Mutating a nanobody against a bacterial ACT domain-containing protein

Target, an ACT domain-containing protein from bacteria: MHAFHIHYRNTQGTLMRILTAVSRRGLEIHYLRALSSGSEHRADILLEVNPKQIGQLCRDWHAIVDVTDVRVGSPTPEMLGAAAGFGGPHPPASAGASGRSATAAMA

Starting nanobody, numbered sequentially along the chain: QVQLVESGGGLVQAGGSLRLSCAASGIIFSEVIVAWYRQDPGKQRALVARILDDGGTVYDDSVKGRFTISRDNAKNTVHLQMNSLKPEDTAVYYCNAYDIEGSESYWGQGTQVTVSS

The two are predicted to dock like this:
Amino acid sequence: MHAFHIHYRNTQGTLMRILTAVSRRGLEIHYLRALSSGSEHRADILLEVNPKQIGQLCRDWHAIVDVTDVRVGSPTPEMLGAAAGFGGPHPPASAGASGRSATAAMA
Amino acid sequence: QVQLVESGGGLVQAGGSLRLSCAASGIIFSEVIVAWYRQDPGKQRALVARILDDGGTVYDDSVKGRFTISRDNAKNTVHLQMNSLKPEDTAVYYCNAYDIEGSESYWGQGTQVTVSS
């Protein structure tokens, strides 16, 4: 898992072009956050990729004129927690009224 | 260690030309993405032109047709030919190199371009 932080200018369709580069490669987005403050924009994307795919994405994103910076790093705890919580087993508290034993819920 | 050395900035009259150069050491220039950015006082850096490692080029609309980015792999340098300069082109220009394999970005110290009316 790698975290991508893509800084861009707010022009029409730039975020969609950033996401299209990911989707054209058939990659699953495990986490996405788009933030803005004034004229500054950042997309944070969590992807499962190998080193070759990282290079290909970085080239694709740098071909977009409104992309100003691309940084690659380790996933944050927030990203991993959000991705795991969505796809993982739900806490027993939401299903604890079903009468199943706590041991079975923890297995 | 990676170093970017910029040259070619200065004062020029409107309608004139300048050629900026960026020499890289400690990095293989044909394997990186190189760009020129500008910074106006109180603003964030903005892309002017970029040349990809495969030779593809990207230009901001404000400079299309006036500026040309080029790479000389034998000399490990990148150039920005700036023609038909306008007073609004006045800024500090920065060379940037992005190492795709290392996922790292390197910056030059900046060079002042001043276009007088």
């Amino acid at each position: 898992m790698h975290a991508f932080h893509i800084h861009y200018r707010n022009t029409q369709g730039t975020l969609m072009r950033i996401l299209t580069a990911v989707s054209r490669r058939g990659l699953e987005i495990h986490y996405l956050r788009a933030l803005s403050s004034g004229s500054e924009h950042r997309a944070d994307i969590l992807l499962e990729v190998n080193p070759k795919q990282i290079g290909q994405l970085c080239r694709d994103w740098h071909a977009i004129v409104d992309v100003t910076d691309v940084r690659v790093g380790s996933p944050t705890p927030e990203m991993l927690g959000a991705a795991a919580g969505f796809g993982g087993p739900h806490p027993p508290a939401s299903a604890g009224a079903s009468g199943r034993s706590a041991t079975a819920a923890m297995a | 260690q990676v170093q970017l050395v910029e040259s070619g900035g200065g004062l020029v009259q409107a309608g004139g030309s300048l050629r900026l150069s960026c020499a890289a050491s400690g990095i293989i220039f044909s394997e990186v993405i190189v760009a020129w950015y500008r910074q106006d006082p109180g603003k964030q850096r903005a892309l002017v032109a970029r040349i990809l490692d495969d030779g593809g080029t990207v230009y901001d609309d404000s400079v299309k047709g006036r500026f040309t980015i080029s790479r000389d792999n034998a000399k490990n340098t990148v150039h920005l030919q700036m023609n038909s300069l306008k007073p609004e082109d006045t800024a500090v220009y920065y060379c940037n190199a992005y190492d795709i394999e290392g996922s790292e970005s390197y910056w030059g110290q900046g060079t002042q371009v001043t276009v007088s009316s």

All structures and binding outcomes here come from computation, and none has been measured.

1. The first mutant is L52D+D53E+S105H. In the nanobody's CDR2, L52 rests against target H62 and D53 forms a salt bridge with target R59, while S105 in CDR3 only grazes target D69. Predicted binding is much weaker, and the starting sequence remains the parent. No reliable binding geometry emerges. Putting a carboxylate where leucine covers a histidine ring could be costly, though the three mutations cannot be separated.

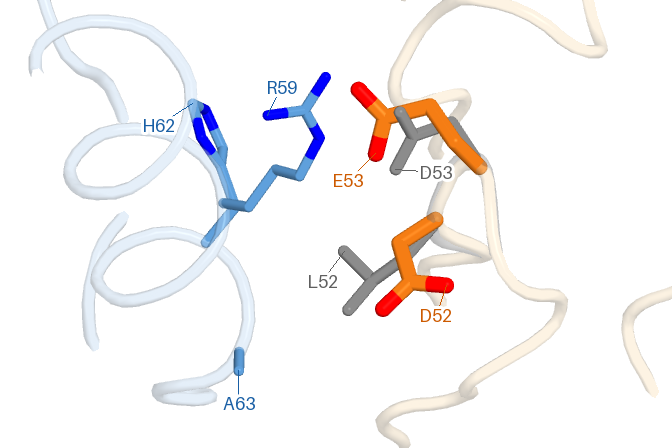
L52D+D53E overlaid on the parent's pose near target R59, H62 and A63, with old side chains gray, new ones orange and target residues blue. Only one of the repeated predictions is pictured each time, with dashes for its possible hydrogen bonds; the description keeps to bonds found in a majority of the models.

2. V58N+Y98L changes a CDR2 valine that touches target A63 and V65, and a CDR3 tyrosine lying against target C58, H62 and V70. The predicted effect is strongly negative, so neither mutation is kept. The model cannot place the nanobody with confidence, perhaps because this parent has too little other support to give up nonpolar surface at both sites.

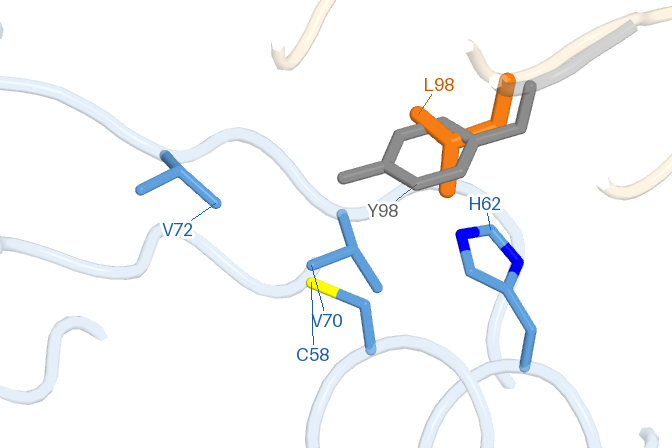
Y98L with target C58, H62, V70 and V72.

3. R50N+D53W+I100Q alters both CDR2 and CDR3. Nanobody R50 hydrogen-bonds to the target backbone at H62, I64 and V67, D53 pairs with target R59, and I100 leans on target G55 and R59. This mutant badly underperforms in silico and is dropped. It has no dependable docking. Asparagine probably cannot span the backbone sites that arginine reaches, tryptophan has no charge to offer R59, and glutamine makes a nonpolar contact polar.

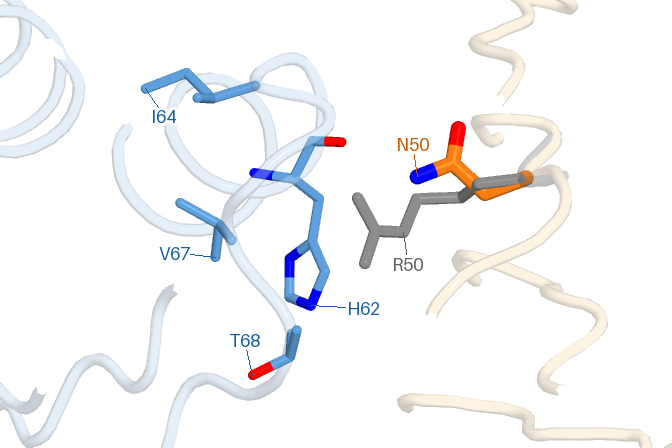
R50N overlaid on the parent's pose, with target H62, I64, V67 and T68.

4. R50T+S105Y replaces the same backbone-binding arginine, along with the serine that brushes target D69. Predicted binding is far weaker, and the parent stands. Again the complex is poorly defined. Losing R50 is a plausible cause, since its long, positively charged side chain suits the carbonyls exposed where a target helix ends, but the mutation is not tested alone.

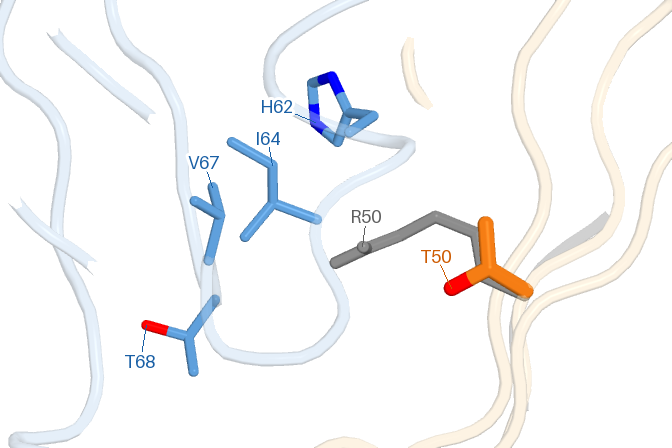
R50T overlaid on the parent's pose, with target H62, I64, V67 and T68.

5. In V32A+S103A+S105Y, the CDR1 residue V32 has no lasting target contact, S103 in CDR3 touches target V72, and S105 sits at the edge of target D69. Predicted binding is stronger, and this becomes the parent sequence. Nanobody Y105 hydrogen-bonds to target H62 and the backbone of V70 while lying against D69 and V70. A103 keeps the V72 contact, A32 stays out of the interface, and framework Y37 stops resting on target T68. The tyrosine's reach is the likeliest source of the gain, although the alanines may contribute.

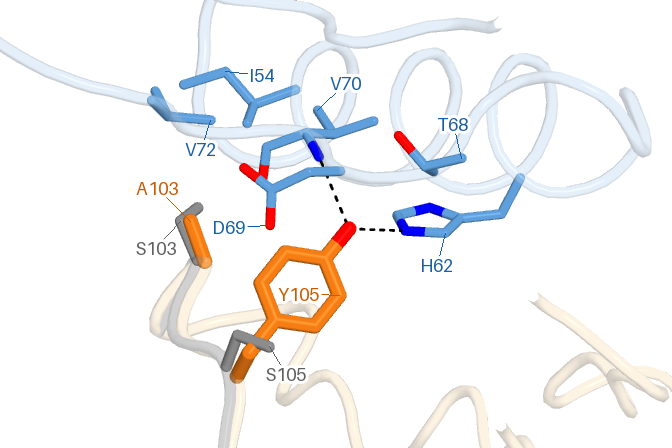
S105Y+S103A with target H62, D69, V70 and V72.

6. I33V+V58N shortens a CDR1 isoleucine that touches target R59 and H62, and makes the valine beside target A63 and V65 polar. The predicted effect is large and negative, leaving mutant 5 as the parent. With no trustworthy structure to inspect, one can only suggest that losing nonpolar contact at both positions loosens the fit around the target helix.

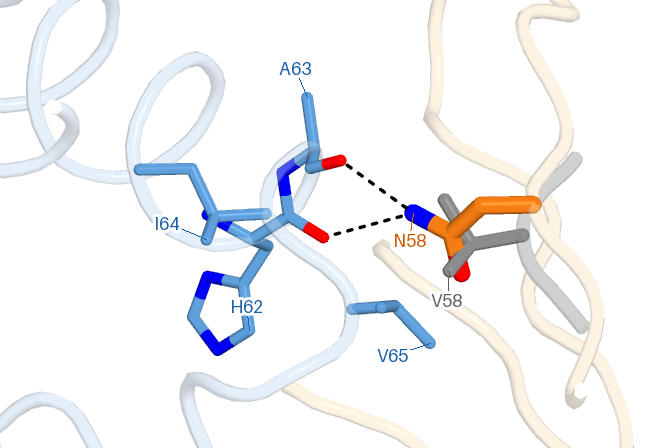
V58N with target H62, A63, I64 and V65.

7. I33V alone removes one carbon from the side chain contacting target R59 and H62. Predicted binding is essentially unchanged, and the mutation is not adopted. Nanobody V33 keeps H62 but no longer reaches R59, apparently at little cost. That points to V58N, by itself or combined with I33V, as the problem in mutant 6.

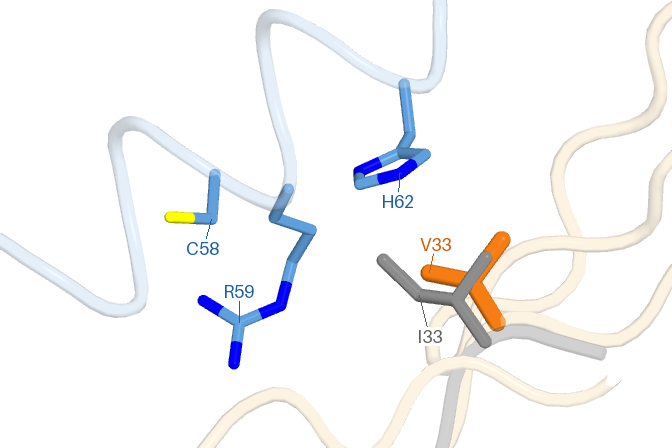
I33V with target C58, R59 and H62.

8. Y98F+I100V+Y105T is confined to CDR3. Y98 touches target C58 and H62, I100 touches G55 and R59, and Y105 hydrogen-bonds to H62 and the V70 backbone. The mutant underperforms the parent in silico and is set aside. Nanobody F98 keeps its neighbors and adds target V72, but V100 loses R59 and T105 just skims V70. The lost tyrosine hydrogen bonds and the shorter reach at 100 probably outweigh the added contact.

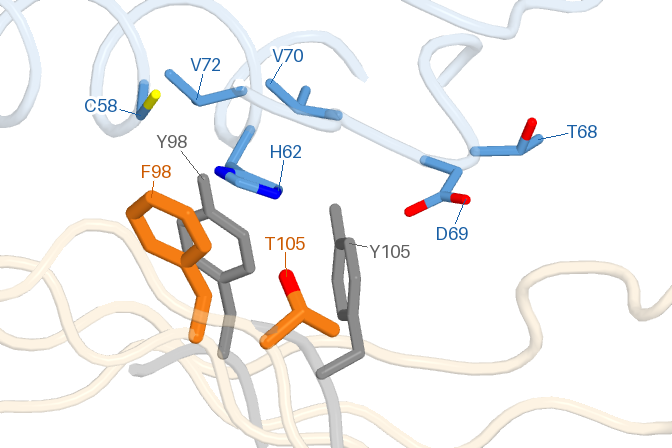
Y98F+Y105T with target C58, H62, D69, V70 and V72.

9. V58N+Y98L is now applied to mutant 5, where V58 touches target A63 and V65 and Y98 touches target C58 and H62. This time the predicted effect is positive, and both mutations enter the parent sequence. The nanobody shifts on the target. Its N58 hydrogen-bonds to the V65 backbone, and L98 rests on C58. In the framework, R45 gains a salt bridge to target D69, though it also approaches the like-charged R71, and L47 meets T68. A103 leaves target V72, and Y105 gives up D69 and its bond to the V70 backbone. The smaller leucine may allow this reseating. Since the same pair does poorly in mutant 2, it evidently depends on something introduced in mutant 5, plausibly Y105.

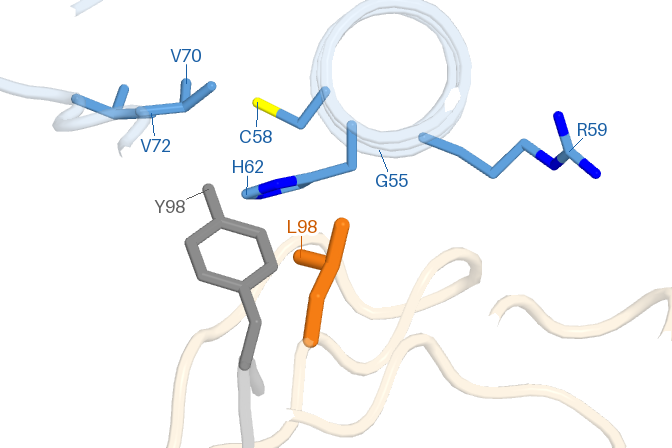
Y98L with target C58, R59, H62 and V70.

10. I33M+D54P+A103S changes a residue in each CDR. I33 contacts target R59 and H62, D54 makes a salt bridge with R59, and A103 now sits against target P51 and I54. Predicted binding is much weaker, so mutant 9 stays the parent. No convincing complex forms. Proline removes a charge and constrains CDR2, while serine brings a hydroxyl to a nonpolar patch; either could matter, as could the longer methionine.

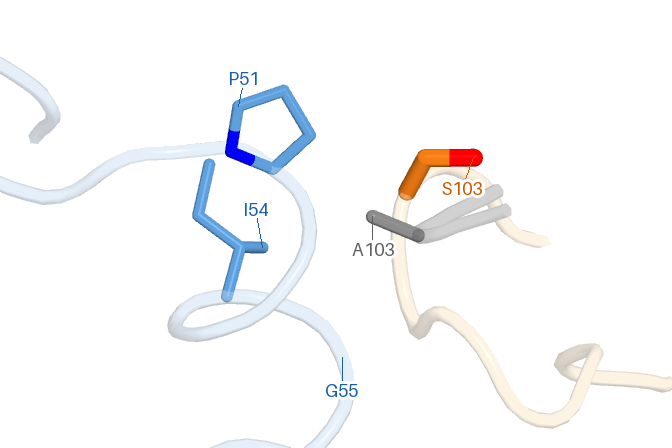
A103S overlaid on the parent's pose, with target P51, I54 and G55.

11. D53L+D54N replaces the neighboring CDR2 aspartates, both salt-bridged to target R59. The mutant falls far behind the parent in silico and is discarded. Its placement on the target is uncertain. Both replacements are neutral, so the arginine probably suffers from losing its countercharge, though this does not show whether one aspartate would suffice.

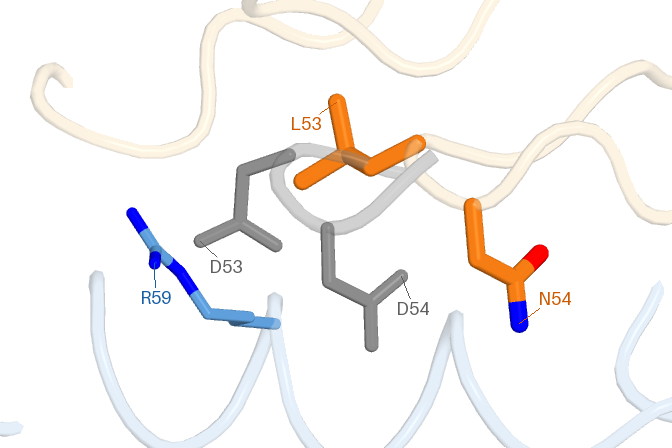
D53L+D54N with target R59.

12. I33V is tried on mutant 9, whose I33 touches target R59 and H62. Predicted binding is stronger, making this the new parent sequence. Nanobody V33 holds both contacts, and L98 now reaches target R59 as well. In the shifted arrangement, the smaller side chain may let the helix settle closer, which would explain a benefit absent in mutant 7.

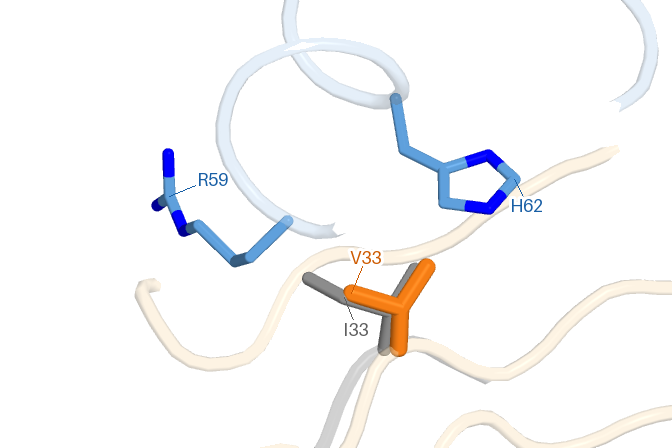
I33V with target R59 and H62.

13. V33I+Y105F restores isoleucine beside target R59 and H62 and removes the hydroxyl of Y105, which lies against target C58 and H62 and hydrogen-bonds to the latter. The predicted effect is strongly negative, and mutant 12 is retained. I33 has the same partners, but F105 touches C58 and V72 and loses H62. The bond from nanobody Y37 to target D69 also disappears, as does the L98 contact with R59. Undoing I33V likely explains part of the drop, and the missing hydroxyl the rest.

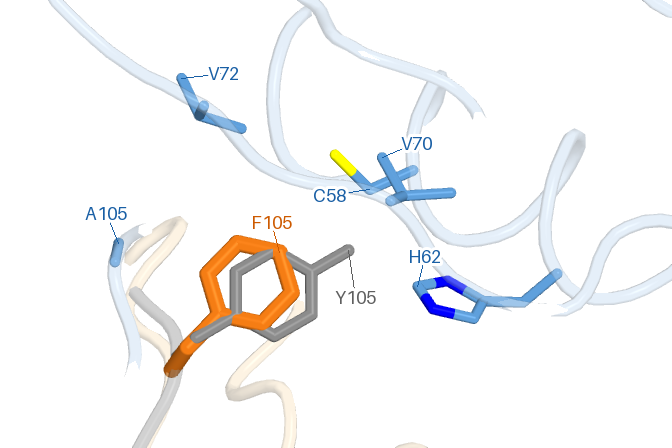
Y105F with target C58, H62, V70 and V72.

14. I100Y puts an aromatic ring in place of the CDR3 isoleucine that covers target G55, Q56 and R59. Predicted binding is far weaker, so the isoleucine stays. Nanobody Y100 touches only G55. This is a clean single comparison, and it suggests that a compact branched side chain fits this stretch of helix better than a long, rigid ring.

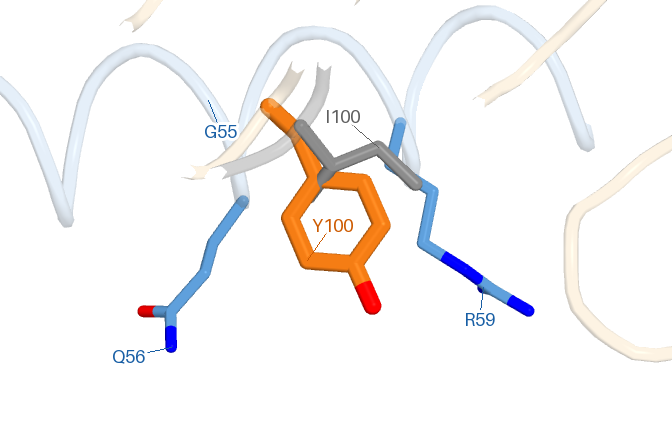
I100Y with target G55, Q56 and R59.

15. N58V+L98Y+Y105N reverts two positions and shrinks a third. N58 bonds to the backbone of target V65, L98 touches target C58 and R59, and Y105 bonds to target H62. The mutant heavily underperforms in silico and is not carried forward. The model finds no settled way to dock it. The reversions remove the pair that accompanied the shift, and asparagine probably cannot replace the tyrosine's ring and reach.

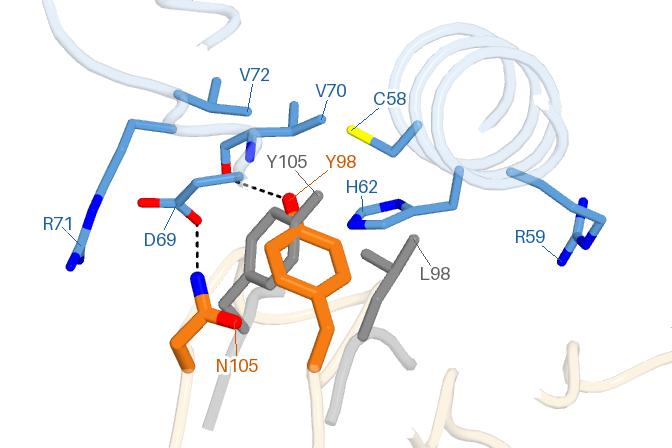
L98Y+Y105N with target C58, R59, H62 and V70.

16. L52I+A103F+Y105W reshapes the leucine against target H62 and A63, enlarges the alanine against P51 and I54, and swaps the H62-binding tyrosine for tryptophan. Predicted binding drops sharply, and the parent is unchanged. No credible bound structure results. Crowding from the larger CDR3 rings is a reasonable guess, but no single mutation can be blamed.

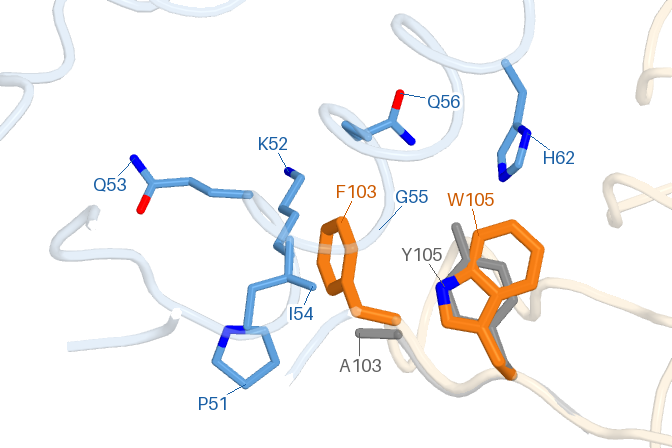
Y105W+A103F overlaid on the parent's pose, with target P51, I54, G55 and H62.

17. V33I+Y105T changes the valine beside target R59 and H62 and the tyrosine beside target C58 and H62. The predicted effect is very negative, and both are rejected. The docking becomes unreliable. This sequence differs from mutant 9 only at position 105, which implicates the threonine: it has a hydroxyl, but is presumably too short to bring it to H62.

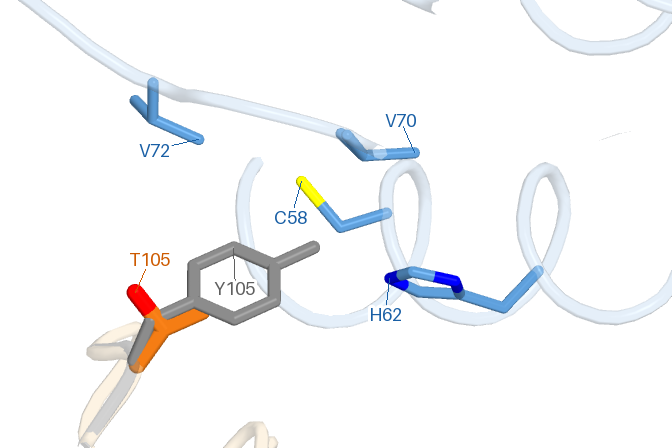
Y105T overlaid on the parent's pose, with target C58, H62, V70 and V72.

18. N58S shortens the CDR2 asparagine that touches target V65 and hydrogen-bonds to its backbone. The mutant performs about as well as the parent in silico, and N58 is kept. Nanobody S58 makes no persistent target contact, and the bond from Y37 to target D69 is lost too. The contacts do not explain the unchanged outcome, but these bonds seem dispensable here.

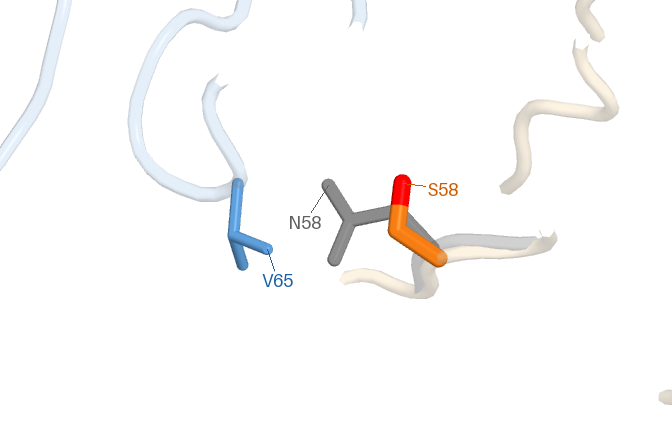
N58S with target V65.

19. D54Y+L98F+Y105H replaces an aspartate paired with target R59, the leucine on target C58 and R59, and the tyrosine bonded to target H62. Predicted binding is much weaker, and the parent stays. The model offers no firm geometry. A lost salt bridge, extra bulk at 98 and a shorter ring at 105 could each contribute.

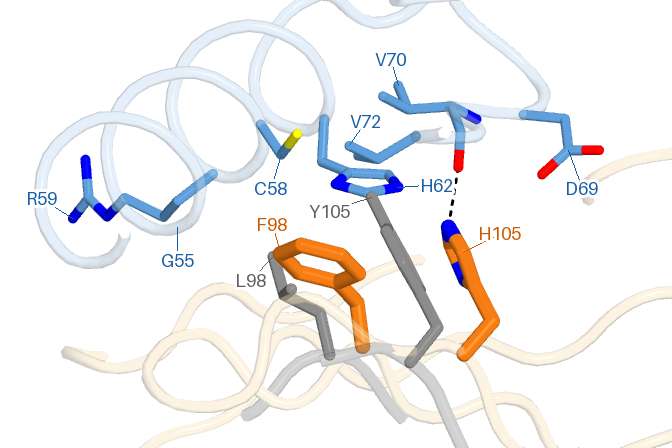
Y105H+L98F with target C58, R59, H62 and V70.

The best design is mutant 12, which carries V32A+I33V+V58N+Y98L+S103A+S105Y. Its predicted binding is much stronger than that of the starting nanobody, and its interface is modelled with confidence.

Final sequence: QVQLVESGGGLVQAGGSLRLSCAASGIIFSEAVVAWYRQDPGKQRALVARILDDGGTNYDDSVKGRFTISRDNAKNTVHLQMNSLKPEDTAVYYCNALDIEGAEYYWGQGTQVTVSS

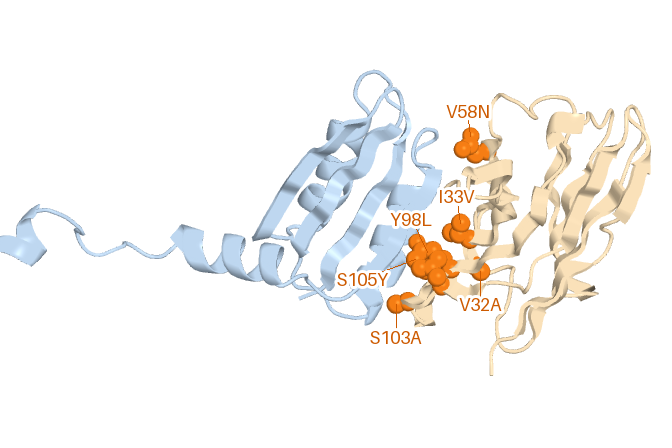
The final complex, with the target pale blue, the nanobody pale orange and side chains that differ from the start as orange spheres.

The predictions favor a binder centered on the target helix bearing C58, R59 and H62. For polar contacts, they favor aspartates at nanobody 53 and 54 facing target R59, arginine at 50 reaching the backbone of H62, I64 and V67, and tyrosine at 105 bonding to H62. Around these, they favor modest aliphatic side chains: V33, L52, L98 and I100 along the helix, and A103 against target P51 and I54. Framework Y37, R45 and L47 meet target T68 and D69, though they are never varied, and position 58 accepts asparagine or serine in the final setting.

The predictions argue against neutralizing both aspartates, placing tyrosine at 100 or replacing Y105. Shortening R50 and enlarging A103 also look unfavorable, though both are seen only alongside other mutations. Finally, they favor judging each mutation in context, since V58N+Y98L and I33V improve predicted binding only after other positions have changed.